# Mutations at the interface of a nanobody and an HTH cro/C1-type protein

The target was an HTH cro/C1-type domain-containing protein from Bacillota, and the sequence used may represent a single domain of it. The site examined spanned several helices and their connecting loops, with both charged and nonpolar side chains.

Target sequence: MEIDYKAIGQRIKIARIKKGITQEAIADIIDITPSHMSNVETGKTKVSLPTLIQIANALAVSVDVLLCDNVTSSKVIFENEAKEIFDDCDDYEIRTLVDLMKSAKEIMRKDRDRRNQFRN

Starting nanobody (VHH) sequence: QVQLQESGGGLVQAGGSLRLSCAASGSISSPDYMGWYRQAPGKQRELVAAITSSGILLYANSVKGRFTISRDNAANTVYLQMNSLKPEDTAVYYCNVAYIPRGIFGDDYWGQGTQVTVSS

Predicted structure:
Amino acid sequence: MEIDYKAIGQRIKIARIKKGITQEAIADIIDITPSHMSNVETGKTKVSLPTLIQIANALAVSVDVLLCDNVTSSKVIFENEAKEIFDDCDDYEIRTLVDLMKSAKEIMRKDRDRRNQFRN
Amino acid sequence: QVQLQESGGGLVQAGGSLRLSCAASGSISSPDYMGWYRQAPGKQRELVAAITSSGILLYANSVKGRFTISRDNAANTVYLQMNSLKPEDTAVYYCNVAYIPRGIFGDDYWGQGTQVTVSS
Repeated sequence: MEIDYKAIGQRIKIARIKKGITQEAIADIIDITPSHMSNVETGKTKVSLPTLIQIANALAVSVDVLLCDNVTSSKVIFENEAKEIFDDCDDYEIRTLVDLMKSAKEIMRKDRDRRNQFRN
Repeated sequence: QVQLQESGGGLVQAGGSLRLSCAASGSISSPDYMGWYRQAPGKQRELVAAITSSGILLYANSVKGRFTISRDNAANTVYLQMNSLKPEDTAVYYCNVAYIPRGIFGDDYWGQGTQVTVSS
């Protein structure tokens, strides 16, 4: 089984930036070097399970968030993202966004070249 | 809508003690993570201490052995007991609570900050 450590590293970076802390700060908490933390975030290092758990705890995220690109439950994650987008929308905004999503879905299934045939 | 009430900051002489508290209200469930960050003027924000709902404890190395984090799950309140305070502990301390749904975006809430000043 091949694990996409680059995807894991990207999700770690996103969570860290949302907390507003540096790689040095999180490295201090979990007792690793800043360069090791950088290599984890870029996927140059295959993060160990103990280190991944320490990172998840330090960033206050579930391990599921960090691993989701490597598991079959990715649809659930997108549903949660959509919920966060919709939570502050009024009925008009929701209807408009849903219509746009339906249109984009149809375009992706039909013929992408026809959508981008605007040449010259 | 989650609201955070911070208290316990102030001015203290080096070697003294302070106890910070932060109560979370407006949520149906208990926070998954509760913790304290700090930021001194011109410095980057750093995690000071955090506690998970399962009782896992995190401390910055600079505060280990001097600070103790605890939580009251019934009151959704986190405490930071700060002993043996040093001038370098001077900062604005921010309460942070997190509710971690499945997905890339968790619900993070931040307090307004409380000043801790340690005079020599």

All structures were predicted, and every binding outcome was computed from their interfaces rather than measured. Residues were numbered sequentially along each chain, not by an antibody scheme. Mutations were made only in the binder, each mutant being built on the running best and compared with it. The starting design could not be placed on the target with confidence.

## CDR3 and its neighbouring loops

Gly103→Phe, Ile104→Lys and Phe105→Ile, made together in CDR3, were computed to be strongly positive for binding. The binder now adopted a defined pose. Phe103 lay against target Asp64 and Val76, Ile105 met target Ala15, Lys18, Val61 and Val65, and Lys104 only grazed target Val65. A ring in place of glycine may have supplied useful nonpolar surface, although this mutant did not separate the three effects. It became the running best.

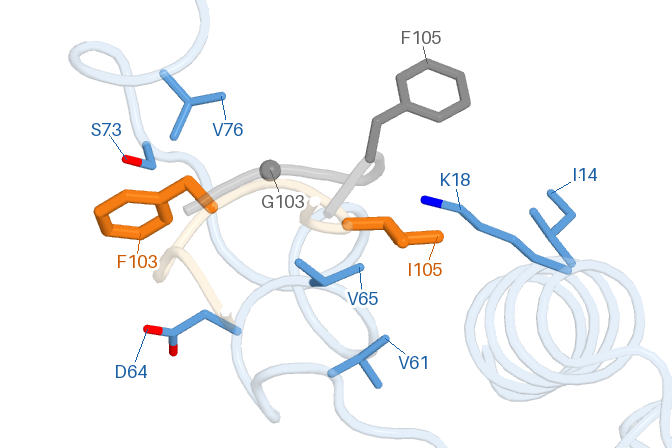
Phe105→Ile and Gly103→Phe are shown with old side chains in gray, new ones in orange and target residues, including Lys18, Val61, Asp64 and Val76, in blue. These views use one predicted model apiece and draw its polar contacts as dashes; the description keeps to bonds found in a majority of the models.

With Tyr33→Trp, Ile100→Leu and Asp108→Thr installed, the nanobody was predicted to be a far inferior binder. In the running best, Tyr33 of CDR1 had hydrogen-bonded to the backbone of target Ala58, Ile100 had covered target Ala60, Val61 and Ser62, and Asp108 had formed a salt bridge with target Lys19. The mutant lacked a reliable pose, and the loss could not be assigned to any one change.

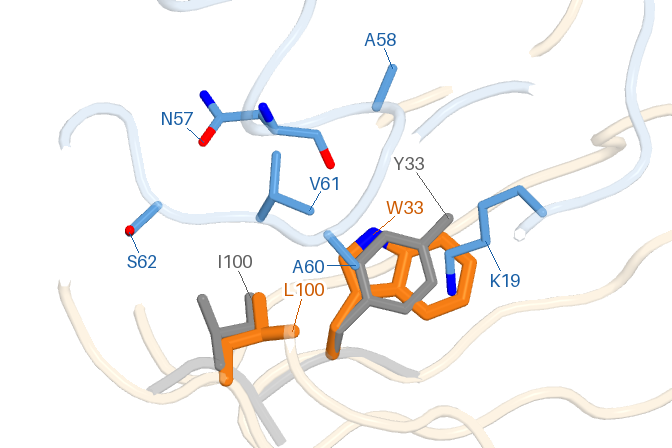
Tyr33→Trp and Ile100→Leu are overlaid on the earlier pose, near target Lys19, Ala58, Ala60 and Val61.

The predicted outcome of Asp108→Gln was a loss of binding. Glutamine hydrogen-bonded to target Lys19 and the backbone of target Lys18, but its neutral amide could not preserve the salt bridge. Hydrogen bonds from binder Tyr33 and Gly106 also disappeared. This suggested that a negative charge suited target Lys19 better than a merely polar partner.

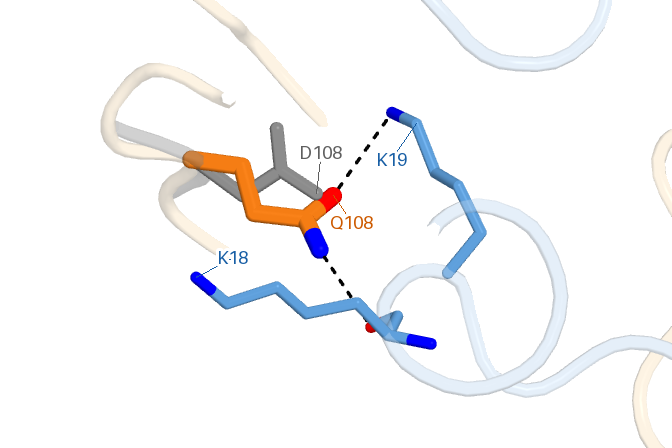
Asp108→Gln is shown beside target Lys18 and Lys19.

Ala98→Thr, Arg102→Asp and Phe103→Leu seemed to hurt modelled binding severely. Arg102 had paired with target Asp64, whereas Asp102 paired with target Arg109, and Leu103 found no stable contact. Thr98 gained a hydrogen bond to target Lys19, but binder Tyr33 and Ile100 both lost interactions. Repulsion between the two aspartates may have helped to displace the loop.

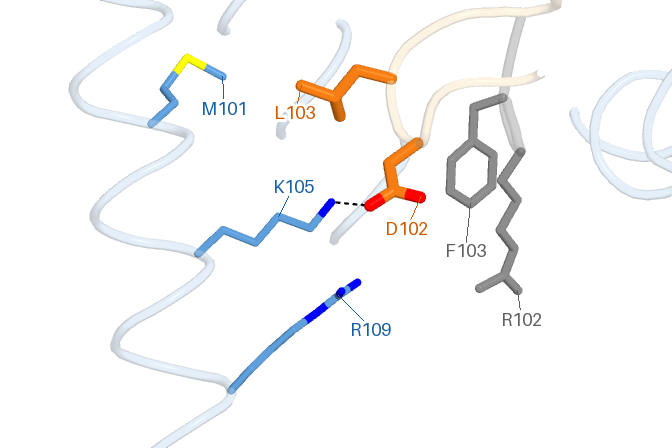
Arg102→Asp and Phe103→Leu are shown near target Met101, Lys105 and Arg109, with the old binder overlaid on the new pose.

Ile105→Phe left the predicted hold on the target tighter. Phenylalanine kept the contacts with target Ala15, Lys18, Val61 and Val65 and extended to target Arg11 and Ile14, probably filling this largely nonpolar patch more completely. Binder Lys104 gained a salt bridge to target Glu84, while Gly106 lost its backbone hydrogen bond. This mutant became the running best. Because it restored the original residue, only Gly103→Phe and Ile104→Lys were carried forward as differences from the start.

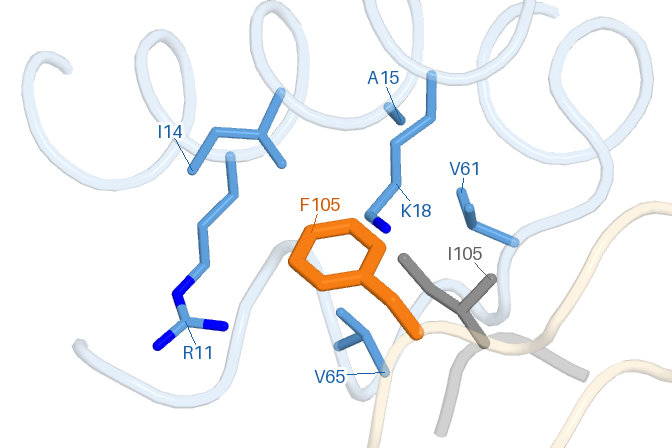
Ile105→Phe is shown among target Arg11, Ile14, Ala15, Lys18, Val61 and Val65.

Against the new running best, Pro101→Thr, Lys104→Phe and Asp108→Tyr were computed to be strongly negative for binding. Aromatic side chains replaced the charged partners of target Glu84 and Lys19, and no dependable pose remained. Loss of the Asp108 charge plausibly contributed, given the earlier result with glutamine.

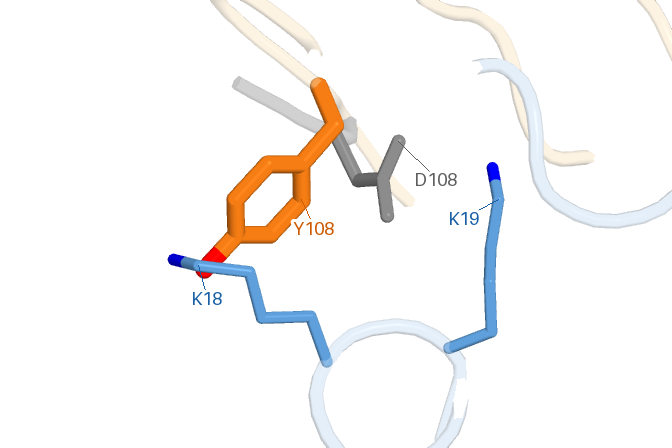
Asp108→Tyr is overlaid on the earlier pose beside target Lys18 and Lys19.

## The CDR2 contact

With Leu58→His alone, the nanobody was predicted to be a much poorer binder. Leucine had rested against target Ile29, Asn57 and Ala58, whereas the mutant could not be positioned reliably. The flat, polar imidazole was probably a poor substitute for an aliphatic side chain on this surface.

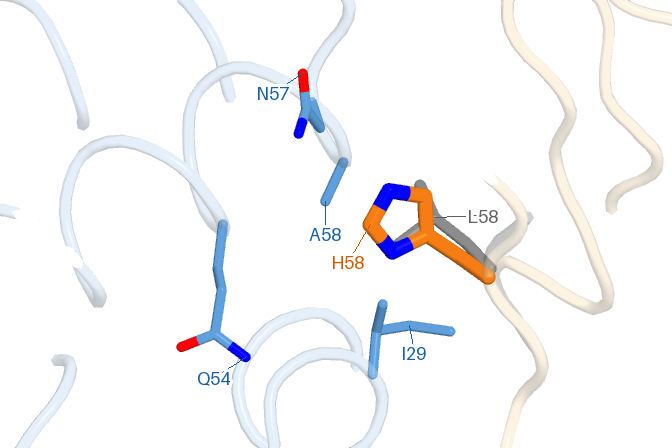
Leu58→His is overlaid on the earlier pose near target Ile29, Gln54, Asn57 and Ala58.

## The middle of CDR3 and surrounding contacts

The computed outcome of Lys104→Arg was no real change in binding, and lysine was retained. Arginine gave up the salt bridge to target Glu84 and only brushed target Val65 and Asp87. That particular bridge therefore appeared to contribute little.

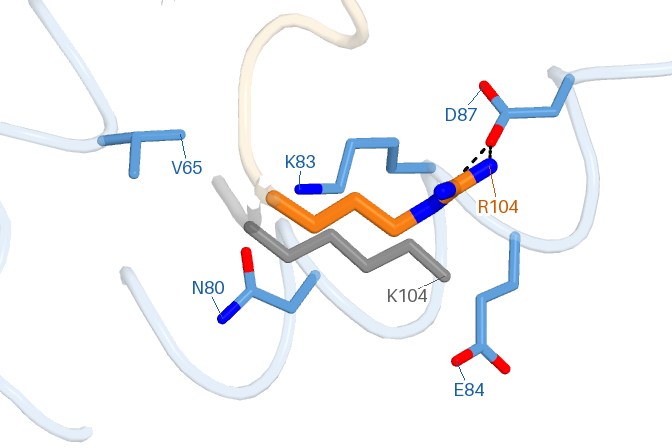
Lys104→Arg is shown with target Val65, Asn80, Lys83, Glu84 and Asp87.

Tyr33→Gln, Lys104→Ser and Phe105→Asp appeared to do great harm to predicted binding. Asp105 made only marginal contact with the patch that phenylalanine had occupied, and Ser104 lost the pairing with target Glu84. Gln33 hydrogen-bonded to the target backbone at Asn57 instead of Ala58. Placing a carboxylate against nonpolar residues was one likely cost among several.

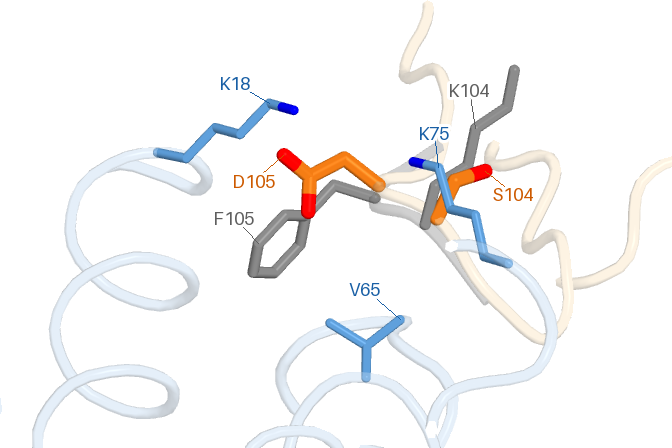
Phe105→Asp and Lys104→Ser are shown near target Lys18, Val65 and Lys75, with the old binder overlaid on the new pose.

Pro101→Leu, Lys104→Asp and Phe105→Ile left the modelled hold looser. Leu101 added a backbone hydrogen bond to target Ser62, but Asp104 could not pair with target Glu84, and Ile105 no longer reached target Arg11, Ile14 or Val65. The result agreed with the earlier preference for phenylalanine over isoleucine, although the other mutations may have contributed.

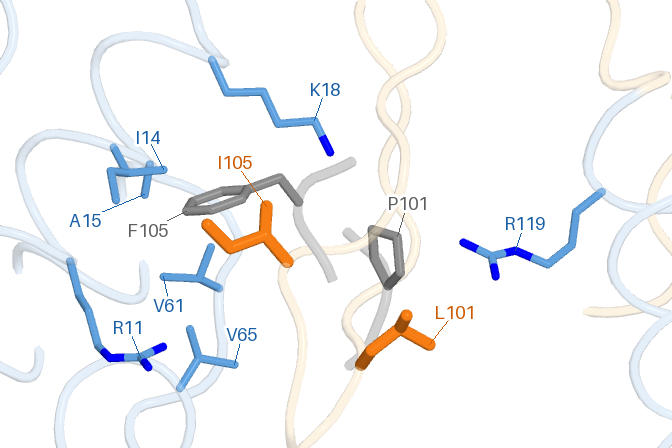
Phe105→Ile and Pro101→Leu are shown with target residues including Arg11, Ile14, Val61 and Val65.

Arg102→Phe was computed to be negative for binding. The backbone hydrogen bond to target Ser62 survived, but both the packing and the salt bridge with target Asp64 were lost. Elsewhere, binder Lys104 lost its salt bridge and Asp108 gained one to target Lys18. Target Asp64 seemed to prefer a charged or polar partner at this position.

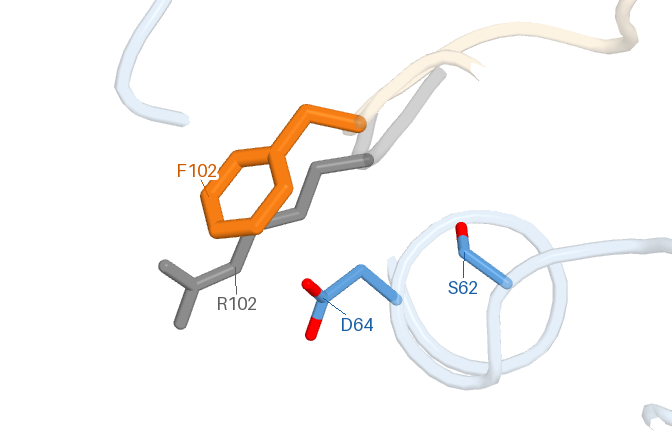
Arg102→Phe is shown beside target Ser62 and Asp64, with the old binder overlaid on the new pose.

With Ile56→Thr, Asn96→Gln and Phe103→Tyr in place, the nanobody was expected to bind far less well. The smaller Thr56 in CDR2 kept little contact with target Asn57, while Gln96 preserved the hydrogen bond to target Lys19. Tyr103 stayed on target Asp64 but exchanged target Val76 for Ile77 and Asn80. Added polarity at two packing positions may have been unfavourable, though neither was tested alone.

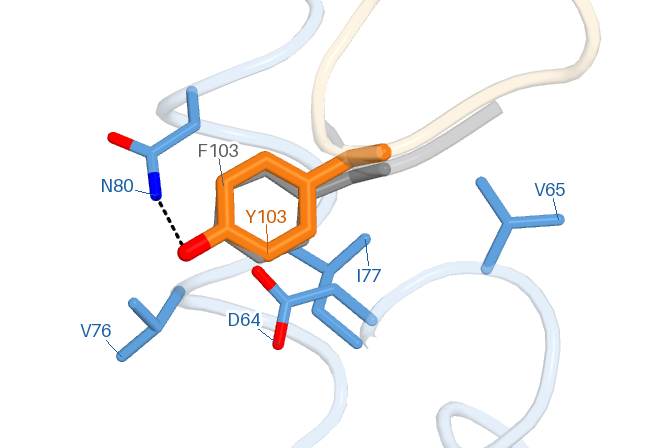
Phe103→Tyr is shown with target Asp64, Val65, Val76, Ile77 and Asn80.

Pro101→Ser produced no appreciable change in predicted binding and was not adopted. Proline had scarcely touched the target, whereas serine made a backbone hydrogen bond to target Ser62. Binder Arg102 and Phe103 lost their packing against target Asp64, while new contacts appeared, including a salt bridge from binder Asp32 to target Arg112. These gains and losses may have cancelled out.

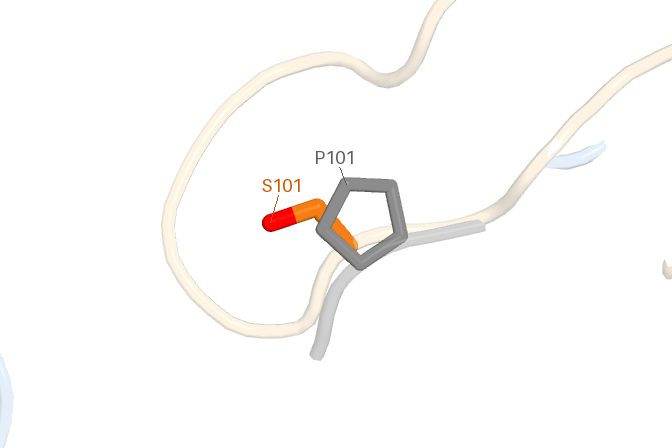
Pro101→Ser is shown with the old binder overlaid on the new pose and no target residue close enough to draw.

Tyr59→His, Ile100→Met and Asp108→Trp seemed very damaging to computed binding. Position 59 remained peripheral, and Met100 lost contact with target Ser62. Trp108 spread across target Lys18, Lys19 and Val61 but offered no salt bridge, while binder Tyr33, Gln44 and Arg45 each lost an interaction. The bulky indole may have gained local contact at the expense of the wider fit.

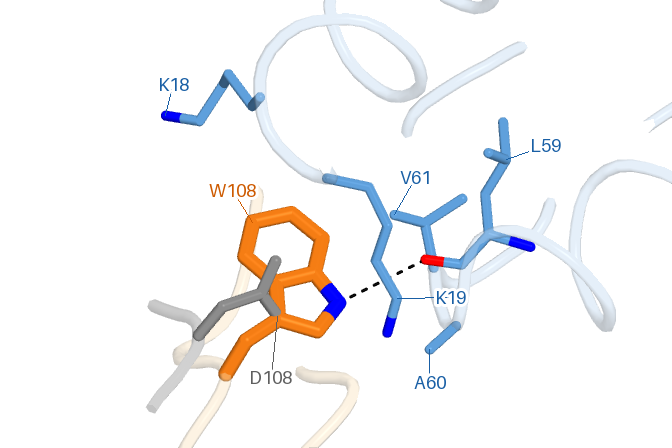
Asp108→Trp is shown with target Lys18, Lys19, Leu59, Ala60 and Val61.

Ile100→Val, Arg102→His and Phe103→Trp left the predicted hold about as it was. Valine, β-branched like isoleucine, touched the same target residues. His102 replaced the salt bridge to target Asp64 with a hydrogen bond, and Trp103 kept target Asp64 and Val76 while reaching Cys68 and Ile77. Each replacement appeared to preserve the role of its predecessor, although offsetting effects could not be excluded. The running best was unchanged.

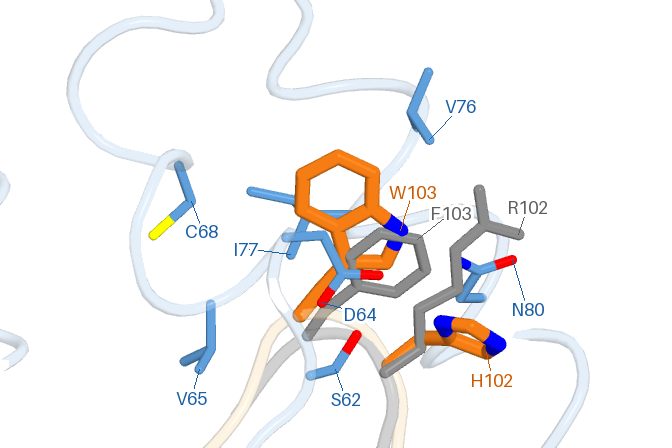
Phe103→Trp and Arg102→His are shown with target residues including Ser62, Asp64, Cys68, Val76 and Ile77.

## CDR1 and the nonpolar side chains of CDR3

Ile100→Phe, Lys104→Ser and Phe105→Asp were calculated to be strongly negative for binding. No credible pose was obtained, so new contacts could not be examined. Crowding at target Ala60 to Ser62 and removal of the ring at binder position 105 were both plausible causes.

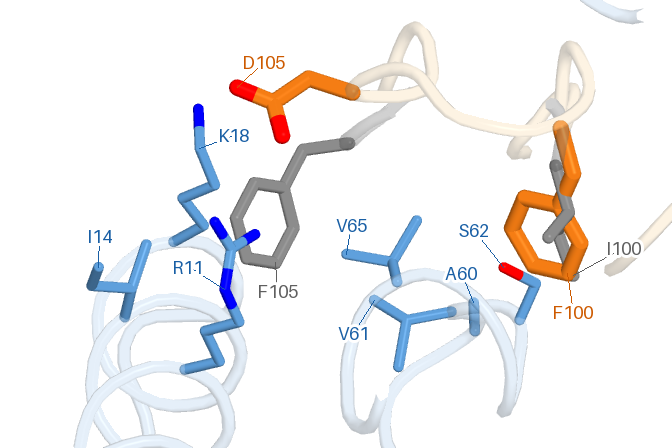
Phe105→Asp and Ile100→Phe are overlaid on the earlier pose near target Ile14, Lys18, Ala60, Val61 and Val65.

With Tyr33→Ile installed, the nanobody was predicted to be a far weaker binder. Isoleucine still touched target Ala60, but it neither reached target Lys19 nor hydrogen-bonded to the backbone of target Ala58. Binder Trp110 also lost contact with target Lys19, and Lys104 lost its salt bridge. The reach of tyrosine and its terminal hydroxyl probably mattered more than hydrophobicity alone.

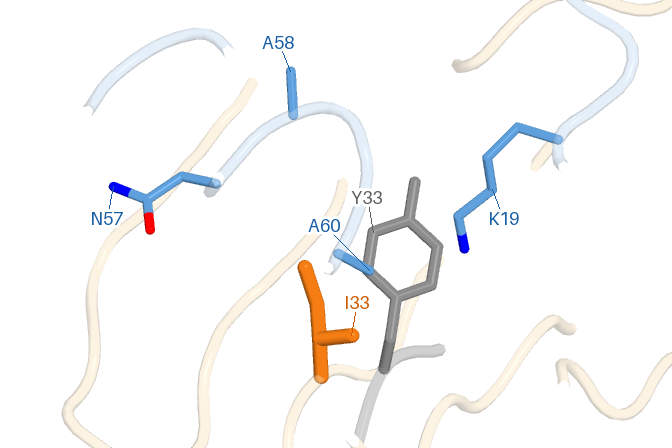
Tyr33→Ile is shown with target Lys19, Asn57, Ala58 and Ala60.

The modelled outcome of Phe105→Asp on its own was a large loss of binding. Of the broad contact made by the ring, only a glancing one with target Val65 remained, and binder Tyr33 and Arg102 also lost interactions. A short, charged side chain presumably could not cover the nonpolar patch and was costly to desolvate. This mutation could thus have accounted for the losses in both triple mutants that contained it.

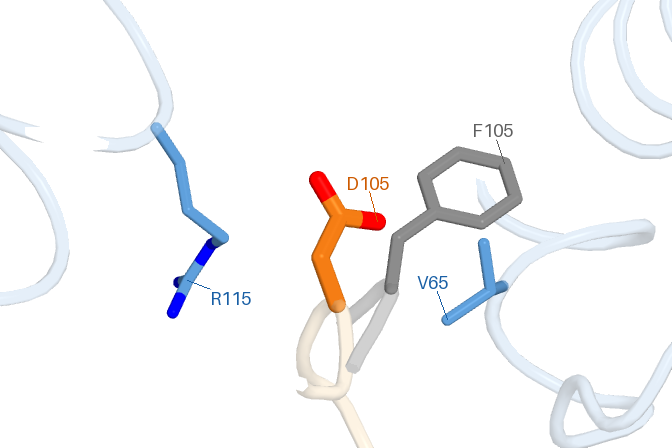
Phe105→Asp is shown near target Val65 and Arg115, with the old binder overlaid on the new pose.

Ile100→His left the computed hold much looser. Histidine kept the same target neighbours and even added hydrogen bonds to the backbone of target Ala60 and Val61, so its own contacts did not explain the result. Binder Tyr33, Leu58 and Arg102 each lost an interaction, suggesting that accommodating the ring disturbed all three CDRs.

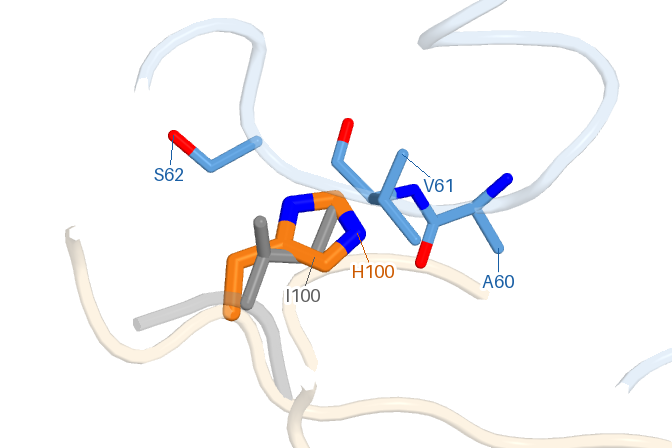
Ile100→His is shown beside target Ala60, Val61 and Ser62, with the old binder overlaid on the new pose.

## The whole interface

The best design overall was the mutant obtained by restoring Phe105, which differed from the start only by Gly103→Phe and Ile104→Lys. It had a confidently modelled interface and was predicted to bind far better than the starting nanobody.

Final sequence: QVQLQESGGGLVQAGGSLRLSCAASGSISSPDYMGWYRQAPGKQRELVAAITSSGILLYANSVKGRFTISRDNAANTVYLQMNSLKPEDTAVYYCNVAYIPRFKFGDDYWGQGTQVTVSS

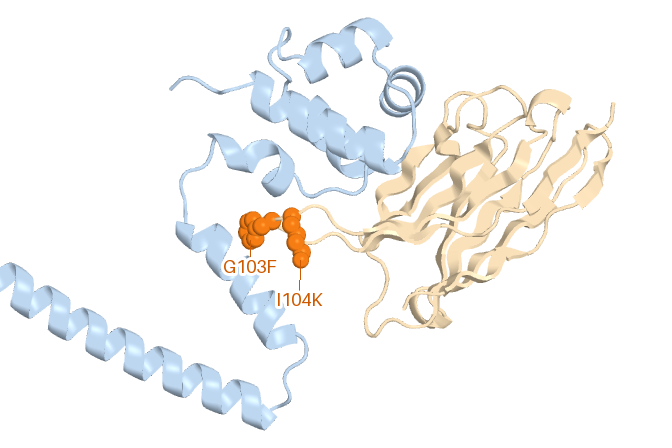
The final complex is shown with the target in pale blue, the binder in pale orange and the side chains introduced by Gly103→Phe and Ile104→Lys as orange spheres.

The predictions favoured a binder with Phe105 on the target patch around Ile14, Ala15, Val61 and Val65, and a β-branched aliphatic residue at position 100 against target Ala60 to Ser62. Outside CDR3, they favoured Leu58 against target Ile29 and Tyr33 reaching the backbone of target Ala58. Phenylalanine at 103 suited the surface near target Val76, and tryptophan was tolerated there in one combination. Framework residues also contacted the target around Ile21 and Asp28, but those residues were not varied.

Among polar contacts, the predictions favoured aspartate at 108 for target Lys19 and arginine, or possibly histidine, at 102 for target Asp64. Position 104 accepted lysine or arginine, and position 101 proline or serine. They disfavoured a carboxylate at 105, histidine at 58 or 100, isoleucine at 33, phenylalanine at 102 and removal of the charge at 108, even where the replacement made new hydrogen bonds of its own.